# Reading a minibinder's interface with a DUF3320 protein

The starting design is a 65-residue helical minibinder that lies against helices of its target, a DUF3320 domain-containing protein from Mycobacteriaceae. All structures and effects on binding described here are computed predictions, not laboratory measurements.

Target: MIGSISVLDEIHTSYNRAHVVKIVESIIDAEGPVHRDRLAKLVAGAFSLGKVSESRKRAIQQVVPAEYSRADDREFYWPNGVHPGTWRTVRTSNRGEGRPIGEISLVEIGNAMRVAAEQTGGSAVDDLKREAMNLLGMTRMGSAVTLRLDQALERALAVGVLRQQPSGIFVVGSA

Starting binder: MIVTDSRDLSEADKRALIAELERRYPPFAEVSAQVELEETLRMAFGIAKASGRPLDLDEVRRAAR

Predicted starting complex, target first:
């Protein structure tokens, strides 16, 4: 079986390791928090590699310096000095131009929900989800989007980004 | 005009396309300084394709003014 070392050798044949790491860091600085699959795709693109097999994806991901990983958001690489617990940014998109929902961190989705709650002074769950979708450029609430929104809301409540009042209304949390 | 290779591009257009890559990924400037122009362009085209953000020569030319 040709493994991850073979893929890395292809990359290093074209460039030294410092160049590979710099490209990885450039992507994370520009697009972080960035999903690990997307990072692998972009790195493969930079070296004109074909479709990214699971083996190639893992090989590229192994190049990523450990300081970009976060234990509380393991599917994403985060820029240095940026942390899930304190980051409150939402990178908005026009309708239909949004990133795939699975490639948006639950942290960012929760932040979009927080923006929605702030704008209204409090939102019911359906309005909260709809406005978060609008901010993120989603056009349809299919099952994958619904699941991801539910997961993001659950996380946001658990860490205090949002708070649910006894009435059932969601408001900005203290965190 | 969306461009996907360096054929028939002027030197100025090539540098403008690299500047757009560096605008999208600022730390990339260190990589492009150490790599031949044509190789940097191949990287730019590859990233543009993989990212889903095409390189539009008309937009790049306007930004270069």
């Amino acid at each position: 079986m040709i493994g991850s070392i073979s893929v890395l050798d292809e990359i290093h044949t074209s460039y030294n390791r410092a160049h590979v790491v710099k490209i990885v860091e450039s992507i994370i600085d520009a697009e972080g928090p960035v999903h690990r699959d997307r990072l692998a795709k972009l790195v493969a693109g930079a070296f004109s590699l074909g479709k990214v097999s699971e083996s190639r994806k893992r090989a590229i991901q192994q190049v990523v310096p450990a300081e970009y990983s976060r234990a509380d958001d393991r599917e994403f690489y985060w820029p240095n000095g940026v942390h899930p617990g304190t980051w409150r940014t939402v990178r908005t998109s026009n309708r239909g131009e949004g990133r795939p929902i699975g490639e948006i961190s639950l942290v960012e989705i929760g932040n979009a929900m927080r923006v929605a709650a702030e704008q209204t002074g409090g939102s019911a769950v359906d309005d909260l989800k709809r406005e978060a979708m609008n901010l993120l450029g989603m056009t349809r609430m299919g099952s994958a989007v619904t699941l991801r929104l539910d997961q993001a809301l659950e996380r946001a409540l658990a860490v205090g980004v949002l708070r649910q009042q006894p009435s059932g209304i969601f408001v900005v949390g203290s965190a | 005009m969306i461009v996907t290779d360096s054929r028939d591009l002027s030197e100025a257009d090539k540098r403008a396309l690299i500047a757009e890559l560096e605008r999208r990924y600022p730390p990339f400037a260190e990589v492009s300084a150490q790599v031949e122009l044509e190789e940097t362009l191949r990287m730019a085209f590859g990233i543009a394709k993989a990212s889903g953000r095409p390189l539009d020569l008309d937009e790049v030319r306007r930004a270069a003014r």

The binder's loop residue Tyr25 hydrogen-bonds to target Glu31, and its helix 2 runs past target His19, Lys22, Ile23 and Ser26. From helix 3, Met43, Ile47 and Ala50 meet a largely nonpolar target surface that includes Ile23, Leu42 and Ala46.

Each variant is made from, and compared with, the best design so far, called the parent sequence. Residues belong to the binder unless labelled as the target's.

## Helix 3 and the flanking positions

The first variant combines R24W and A50M. Arg24, in helix 1, grazes target Ala30, while Ala50 rests against target Lys41 and Leu42. It ranks far lower, with no reliable binding pose. Methionine may crowd the space alanine fills, though either mutation could be responsible.

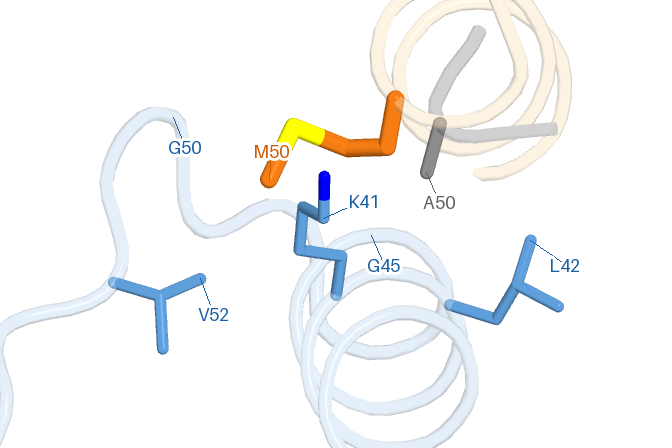
A50M beside target Lys41 and Leu42, with the old side chain gray, the new one orange and target residues blue. Throughout, dashed lines are the polar contacts of just the one model drawn; only those that persist from model to model count as bonds in the text.

M43L changes the residue lying against target Tyr15 and Ile23. The variant underperforms badly in silico and cannot be placed with confidence. Leucine is also hydrophobic, so methionine's reach and flexibility probably matter.

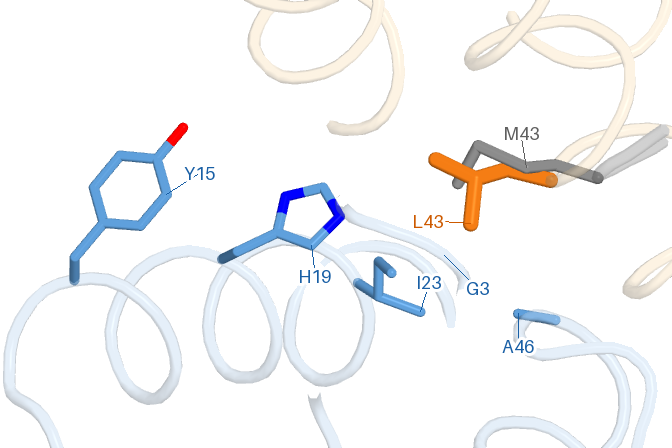
M43L near target Tyr15, His19 and Ile23.

V35H alters a loop residue touching target Tyr15, and I47L alters one touching target Ala46. The pair ranks higher and becomes the parent sequence. His35 meets target His19, and Leu47 spans target Leu42 and Ala46, although Val31 leaves target Lys22 and the hydrogen bonds from Gln34 and Glu39 disappear. Leucine may cover the nonpolar patch better, but the mutations' contributions cannot be separated.

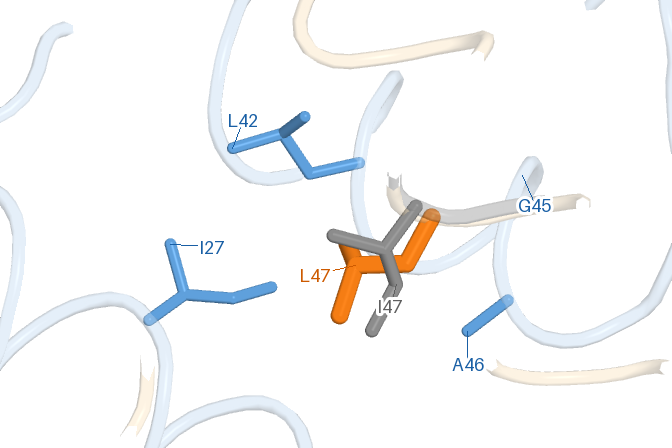
I47L among target Ile27, Leu42 and Ala46.

R24E reverses the charge beside target Ala30, while L47M replaces the new leucine on target Leu42 and Ala46. This variant ranks far below the parent sequence and lacks a convincing pose. Either the acid or the loss of leucine's branched shape could explain it.

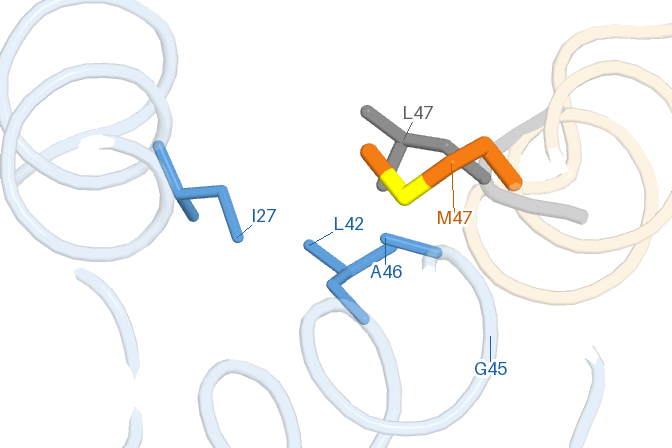
L47M beside target Leu42 and Ala46.

M43F puts a ring where Met43 now contacts target His19 and Ile23. It underperforms heavily in silico, leaving the complex uncertain. A rigid ring may fit poorly where a flexible chain can adapt.

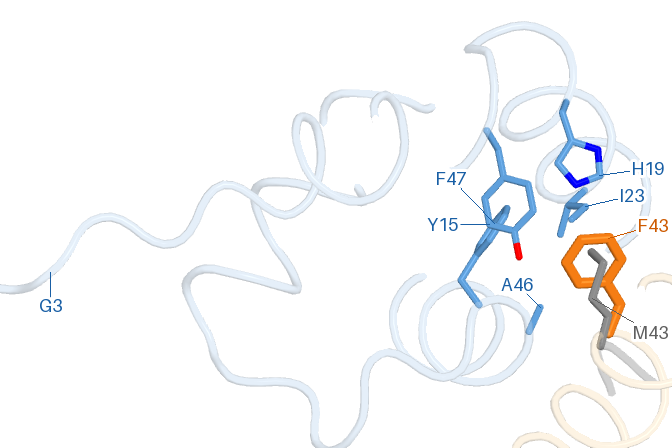
M43F near target His19, Ile23 and Phe47.

## Backbone contacts and the polar rim

F28R and S51G change residues that make backbone hydrogen bonds, Phe28 with target Ser26 and Ser51 with target Arg38. Phe28 also leans on target Ile23. The variant ranks much lower, with no dependable pose. Arginine would bring charge to a nonpolar contact, and glycine may loosen helix 3.

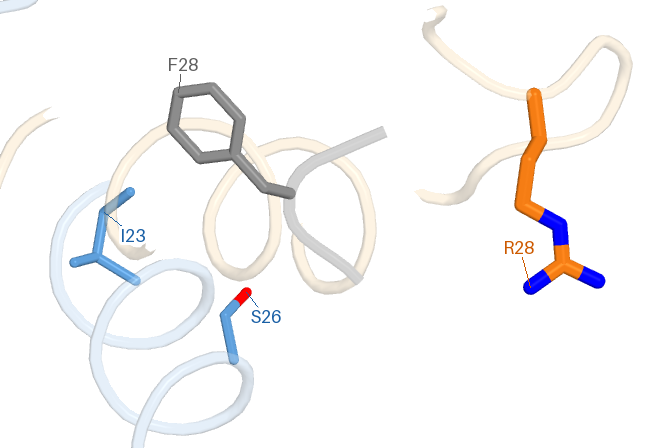
F28R laid onto the parent's pose, beside target Ile23 and Ser26.

E39D shortens a residue with no steady target partner, and R42I replaces one that just brushes target Ser48. Together they rank far lower, and the binder's placement becomes unclear. Such sparse contacts do not explain the drop.

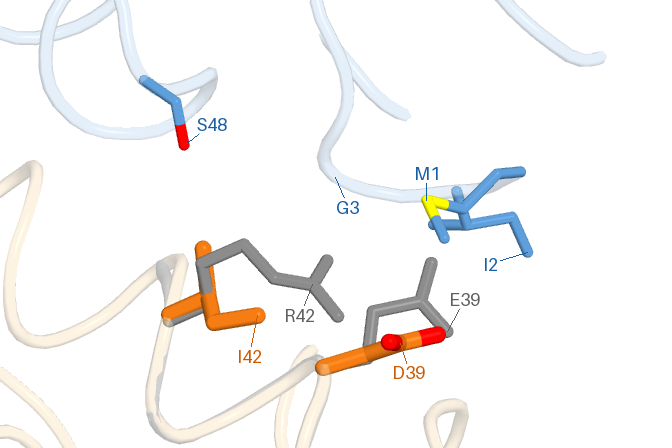
R42I and E39D laid onto the parent's pose, near target Met1, Ile2, Gly3 and Ser48.

R24E returns beside target Ala30, now with A50L at the contact with target Lys41 and Leu42. The variant strongly underperforms in silico and finds no reliable pose. Leucine may be too bulky here, but R24E clouds that reading.

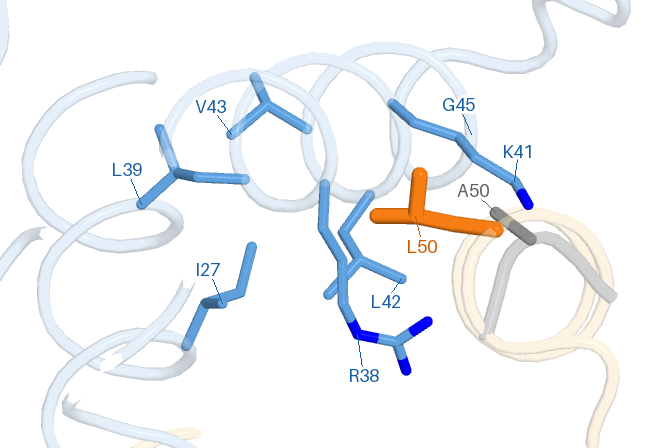
A50L laid onto the parent's pose, near target Arg38, Lys41 and Leu42.

Q34E adds a negative charge to helix 2, where Gln34 no longer holds a steady target contact. The ranking is essentially unchanged, so the parent sequence stays. Glu34 forms a salt bridge with target Lys22, whose benefit may be offset by the cost of taking water away from both charges.

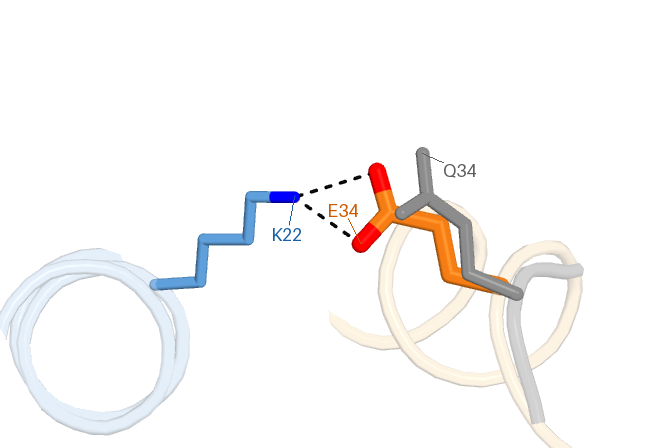
Q34E beside target Lys22.

F28Q replaces the ring on target Ile23, and S51L enlarges the residue bonded to target Arg38. This combination ranks far lower, without a trustworthy pose. Lost hydrophobic packing and added crowding are both plausible causes.

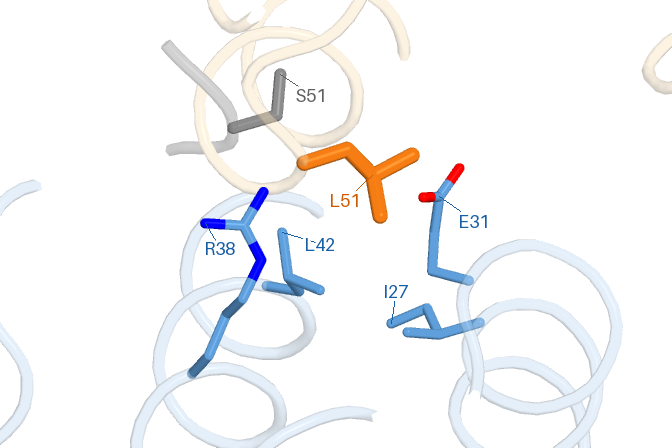
S51L among target Ile27, Glu31, Arg38 and Leu42.

## The nonpolar patch and its surroundings

L47N and A50P change the residues covering target Lys41, Leu42 and Ala46. The variant underperforms in silico by a wide margin, and no clear pose emerges. Asparagine probably suits this oily surface poorly, while proline may distort the helix.

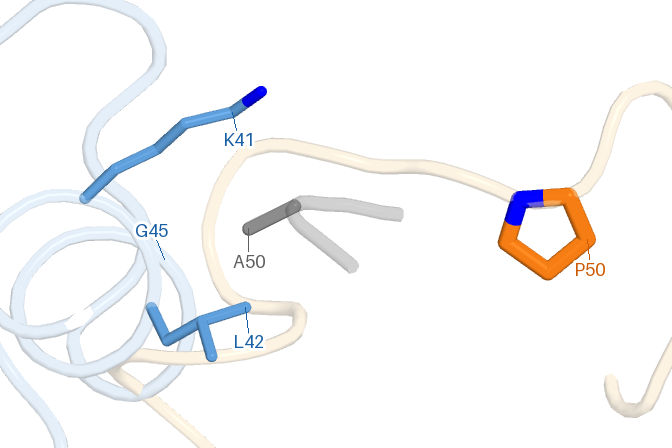
A50P laid onto the parent's pose, near target Lys41, Leu42 and Gly45.

Q34E next comes with F45L in helix 3, and neither original residue steadily touches the target. The pair ranks far higher, and both mutations enter the parent sequence. Glu34 only skims target Lys22, and Leu45 has no steady contact. Elsewhere, Met43 gains target Phe47 and Ala50 loses target Lys41. Since Q34E alone is neutral, the gain points to F45L, by itself or with Glu34. Direct contacts do not explain it, though leucine might change how helix 3 settles.

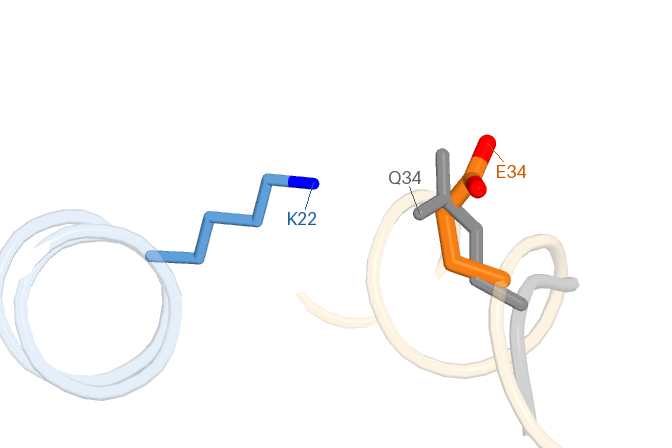
Q34E and target Lys22.

L47E and A50D introduce acids where Leu47 touches target Ile27, Leu42 and Ala46, and Ala50 touches target Leu42. The result ranks much lower and has no credible pose. Burying negative charges against these hydrocarbon side chains is probably costly.

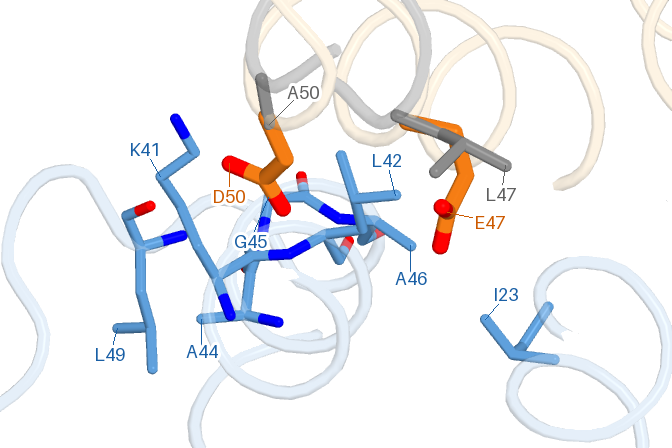
L47E and A50D laid onto the parent's pose, near target Lys41, Leu42 and Ala46.

R42T changes the glancing contact with target Ser48, and S51M changes the partner of target Arg38. The variant underperforms severely in silico, with its placement unresolved. Position 51 may have little room for a larger side chain, but losing Arg42 could matter too.

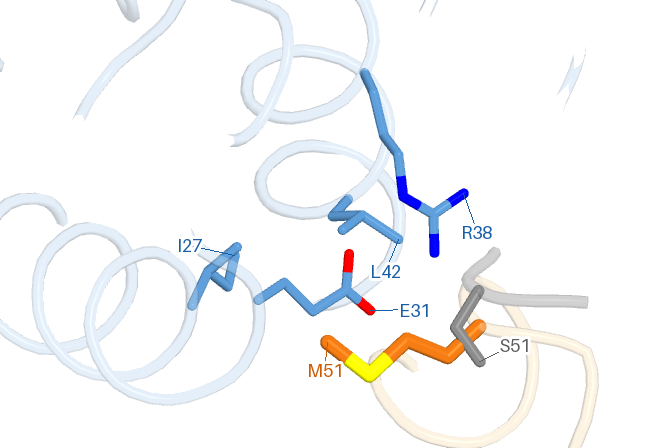
S51M near target Glu31, Arg38 and Leu42.

M43F is now paired with D58E. Met43 contacts target His19, Ile23 and Phe47, whereas Asp58, in helix 4, has no steady target partner. The variant ranks far lower. Phe43 keeps target Ile23 and Phe47 but loses target His19, and Phe28 comes off target Ile23. New contacts from Glu34 to target Lys22 and a hydrogen bond from His35 to target His19 apparently cannot compensate.

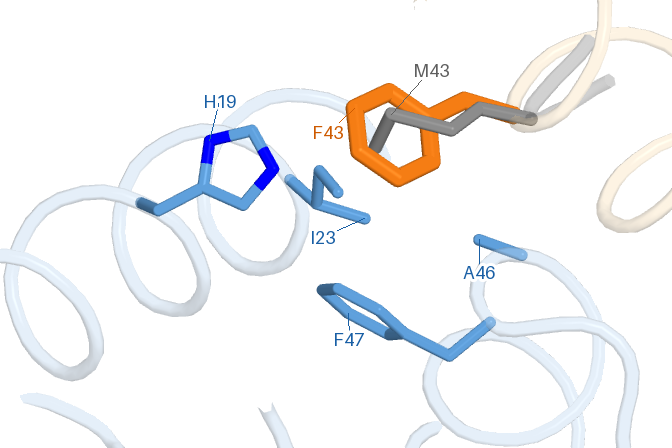
M43F among target His19, Ile23, Ala46 and Phe47.

M43F alone replaces that same methionine and ranks lower, though less steeply, suggesting that D58E adds a cost of its own in the pair. Phe43 retains only target Phe47. Glu34 again meets target Lys22, and Phe28 again loses target Ile23, so the ring seems to disturb its neighbor's packing as well as its own.

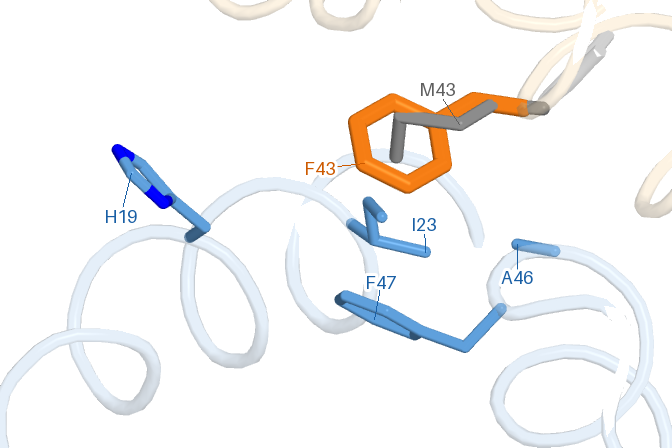
M43F beside target His19, Ile23 and Phe47.

## Along the edges of helices 2 and 3

E39V and G46N alter light contacts, Glu39 with target Met1 and Ile2, and Gly46 with target Gly45 and Ala46. The variant ranks far below the parent sequence, with no reliable pose. Glycine may let the helices approach closely, although valine's weak preference for helices could also contribute.

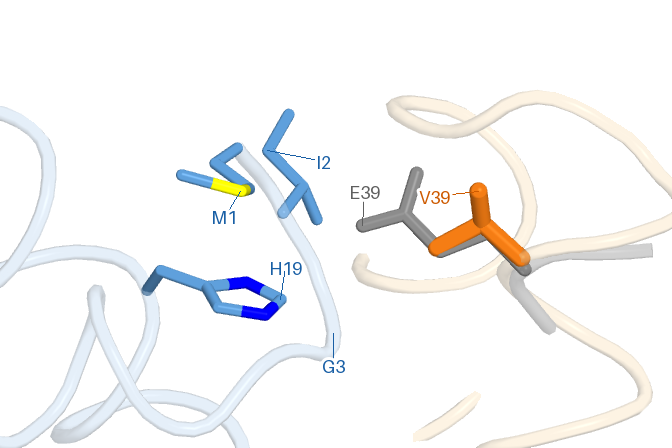
E39V near target Met1, Ile2, Gly3 and His19.

P27K replaces a helix 2 proline resting on target Ser26 and Asp29. It outperforms the parent sequence in silico and is carried forward. Lys27 keeps both contacts and adds a backbone hydrogen bond to target Ser26. Val31 and Glu34 settle against target Lys22, while Tyr25 leaves target Ser26 and Met43 leaves target Ile23 and Phe47. Removing proline frees a backbone NH, which may account for the gain, and a positive charge near target Asp29 could also help.

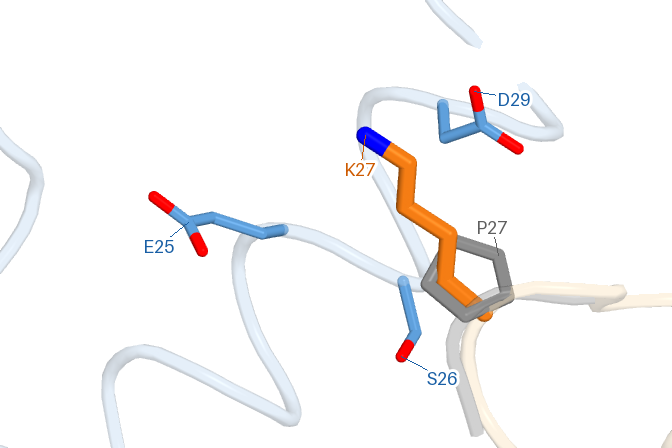
P27K beside target Glu25, Ser26 and Asp29.

R42H changes a residue skimming target Ser4, Ala46 and Ser48, while L47N replaces the leucine on target Ile27, Leu42 and Ala46. This variant ranks far lower and cannot be confidently positioned. A polar amide on the hydrophobic patch is a likely cause, though R42H may share responsibility.

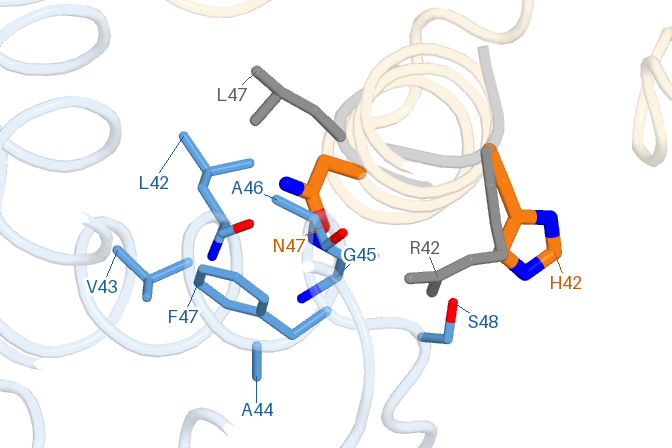
L47N and R42H laid onto the parent's pose, near target Leu42, Ala46 and Ser48.

## The interface as a whole

The best design carries P27K, Q34E, V35H, F45L and I47L. It ranks far higher than the start, and its interface is predicted with confidence.

Final binder: MIVTDSRDLSEADKRALIAELERRYPKFAEVSAEHELEETLRMALGLAKASGRPLDLDEVRRAAR

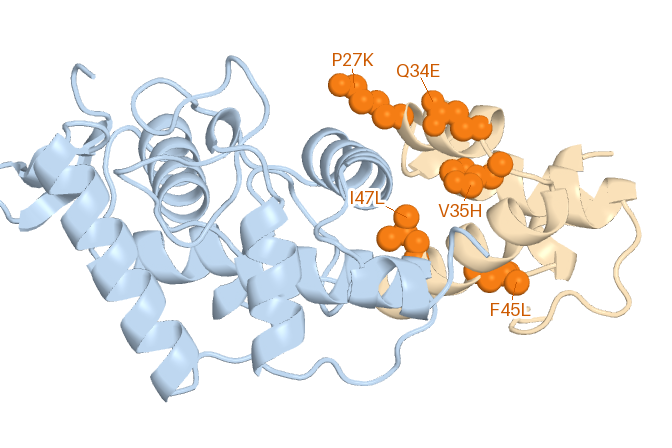
The final complex, with the target pale blue, the binder pale orange and side chains that differ from the start as orange spheres.

Around helix 2, the predictions favor aromatic packing bordered by polar contacts. Tyr25 lies on target Ile27 and Ala30 and hydrogen-bonds to target Glu31, while Phe28 and Val31 cover target Ile23. Lys27 and Phe28 make backbone hydrogen bonds with target Ser26. Glu34 forms a salt bridge with target Lys22, although that mutation brings no gain alone, and His35 rests on target Ile2 and His19.

On helix 3, they favor closely fitted side chains: flexible methionine at 43, leucine at 47 over target Ile27, Leu42 and Ala46, and small Ala50 and Ser51 beside target Leu42 and Arg38. Glu39 hydrogen-bonds to the backbone of target Gly3, and leucine is preferred at 45 despite making no steady target contact.

The clearest changes to avoid are leucine and phenylalanine at 43, each of which ranks lower on its own. Paired mutations also argue, less directly, against polar residues at 28 or 47, bulk at 50 or 51, an acid or proline at 50, and replacing Arg24 or Arg42. For predicted binding, this target favors a snug hydrophobic center, with charges kept at the rim.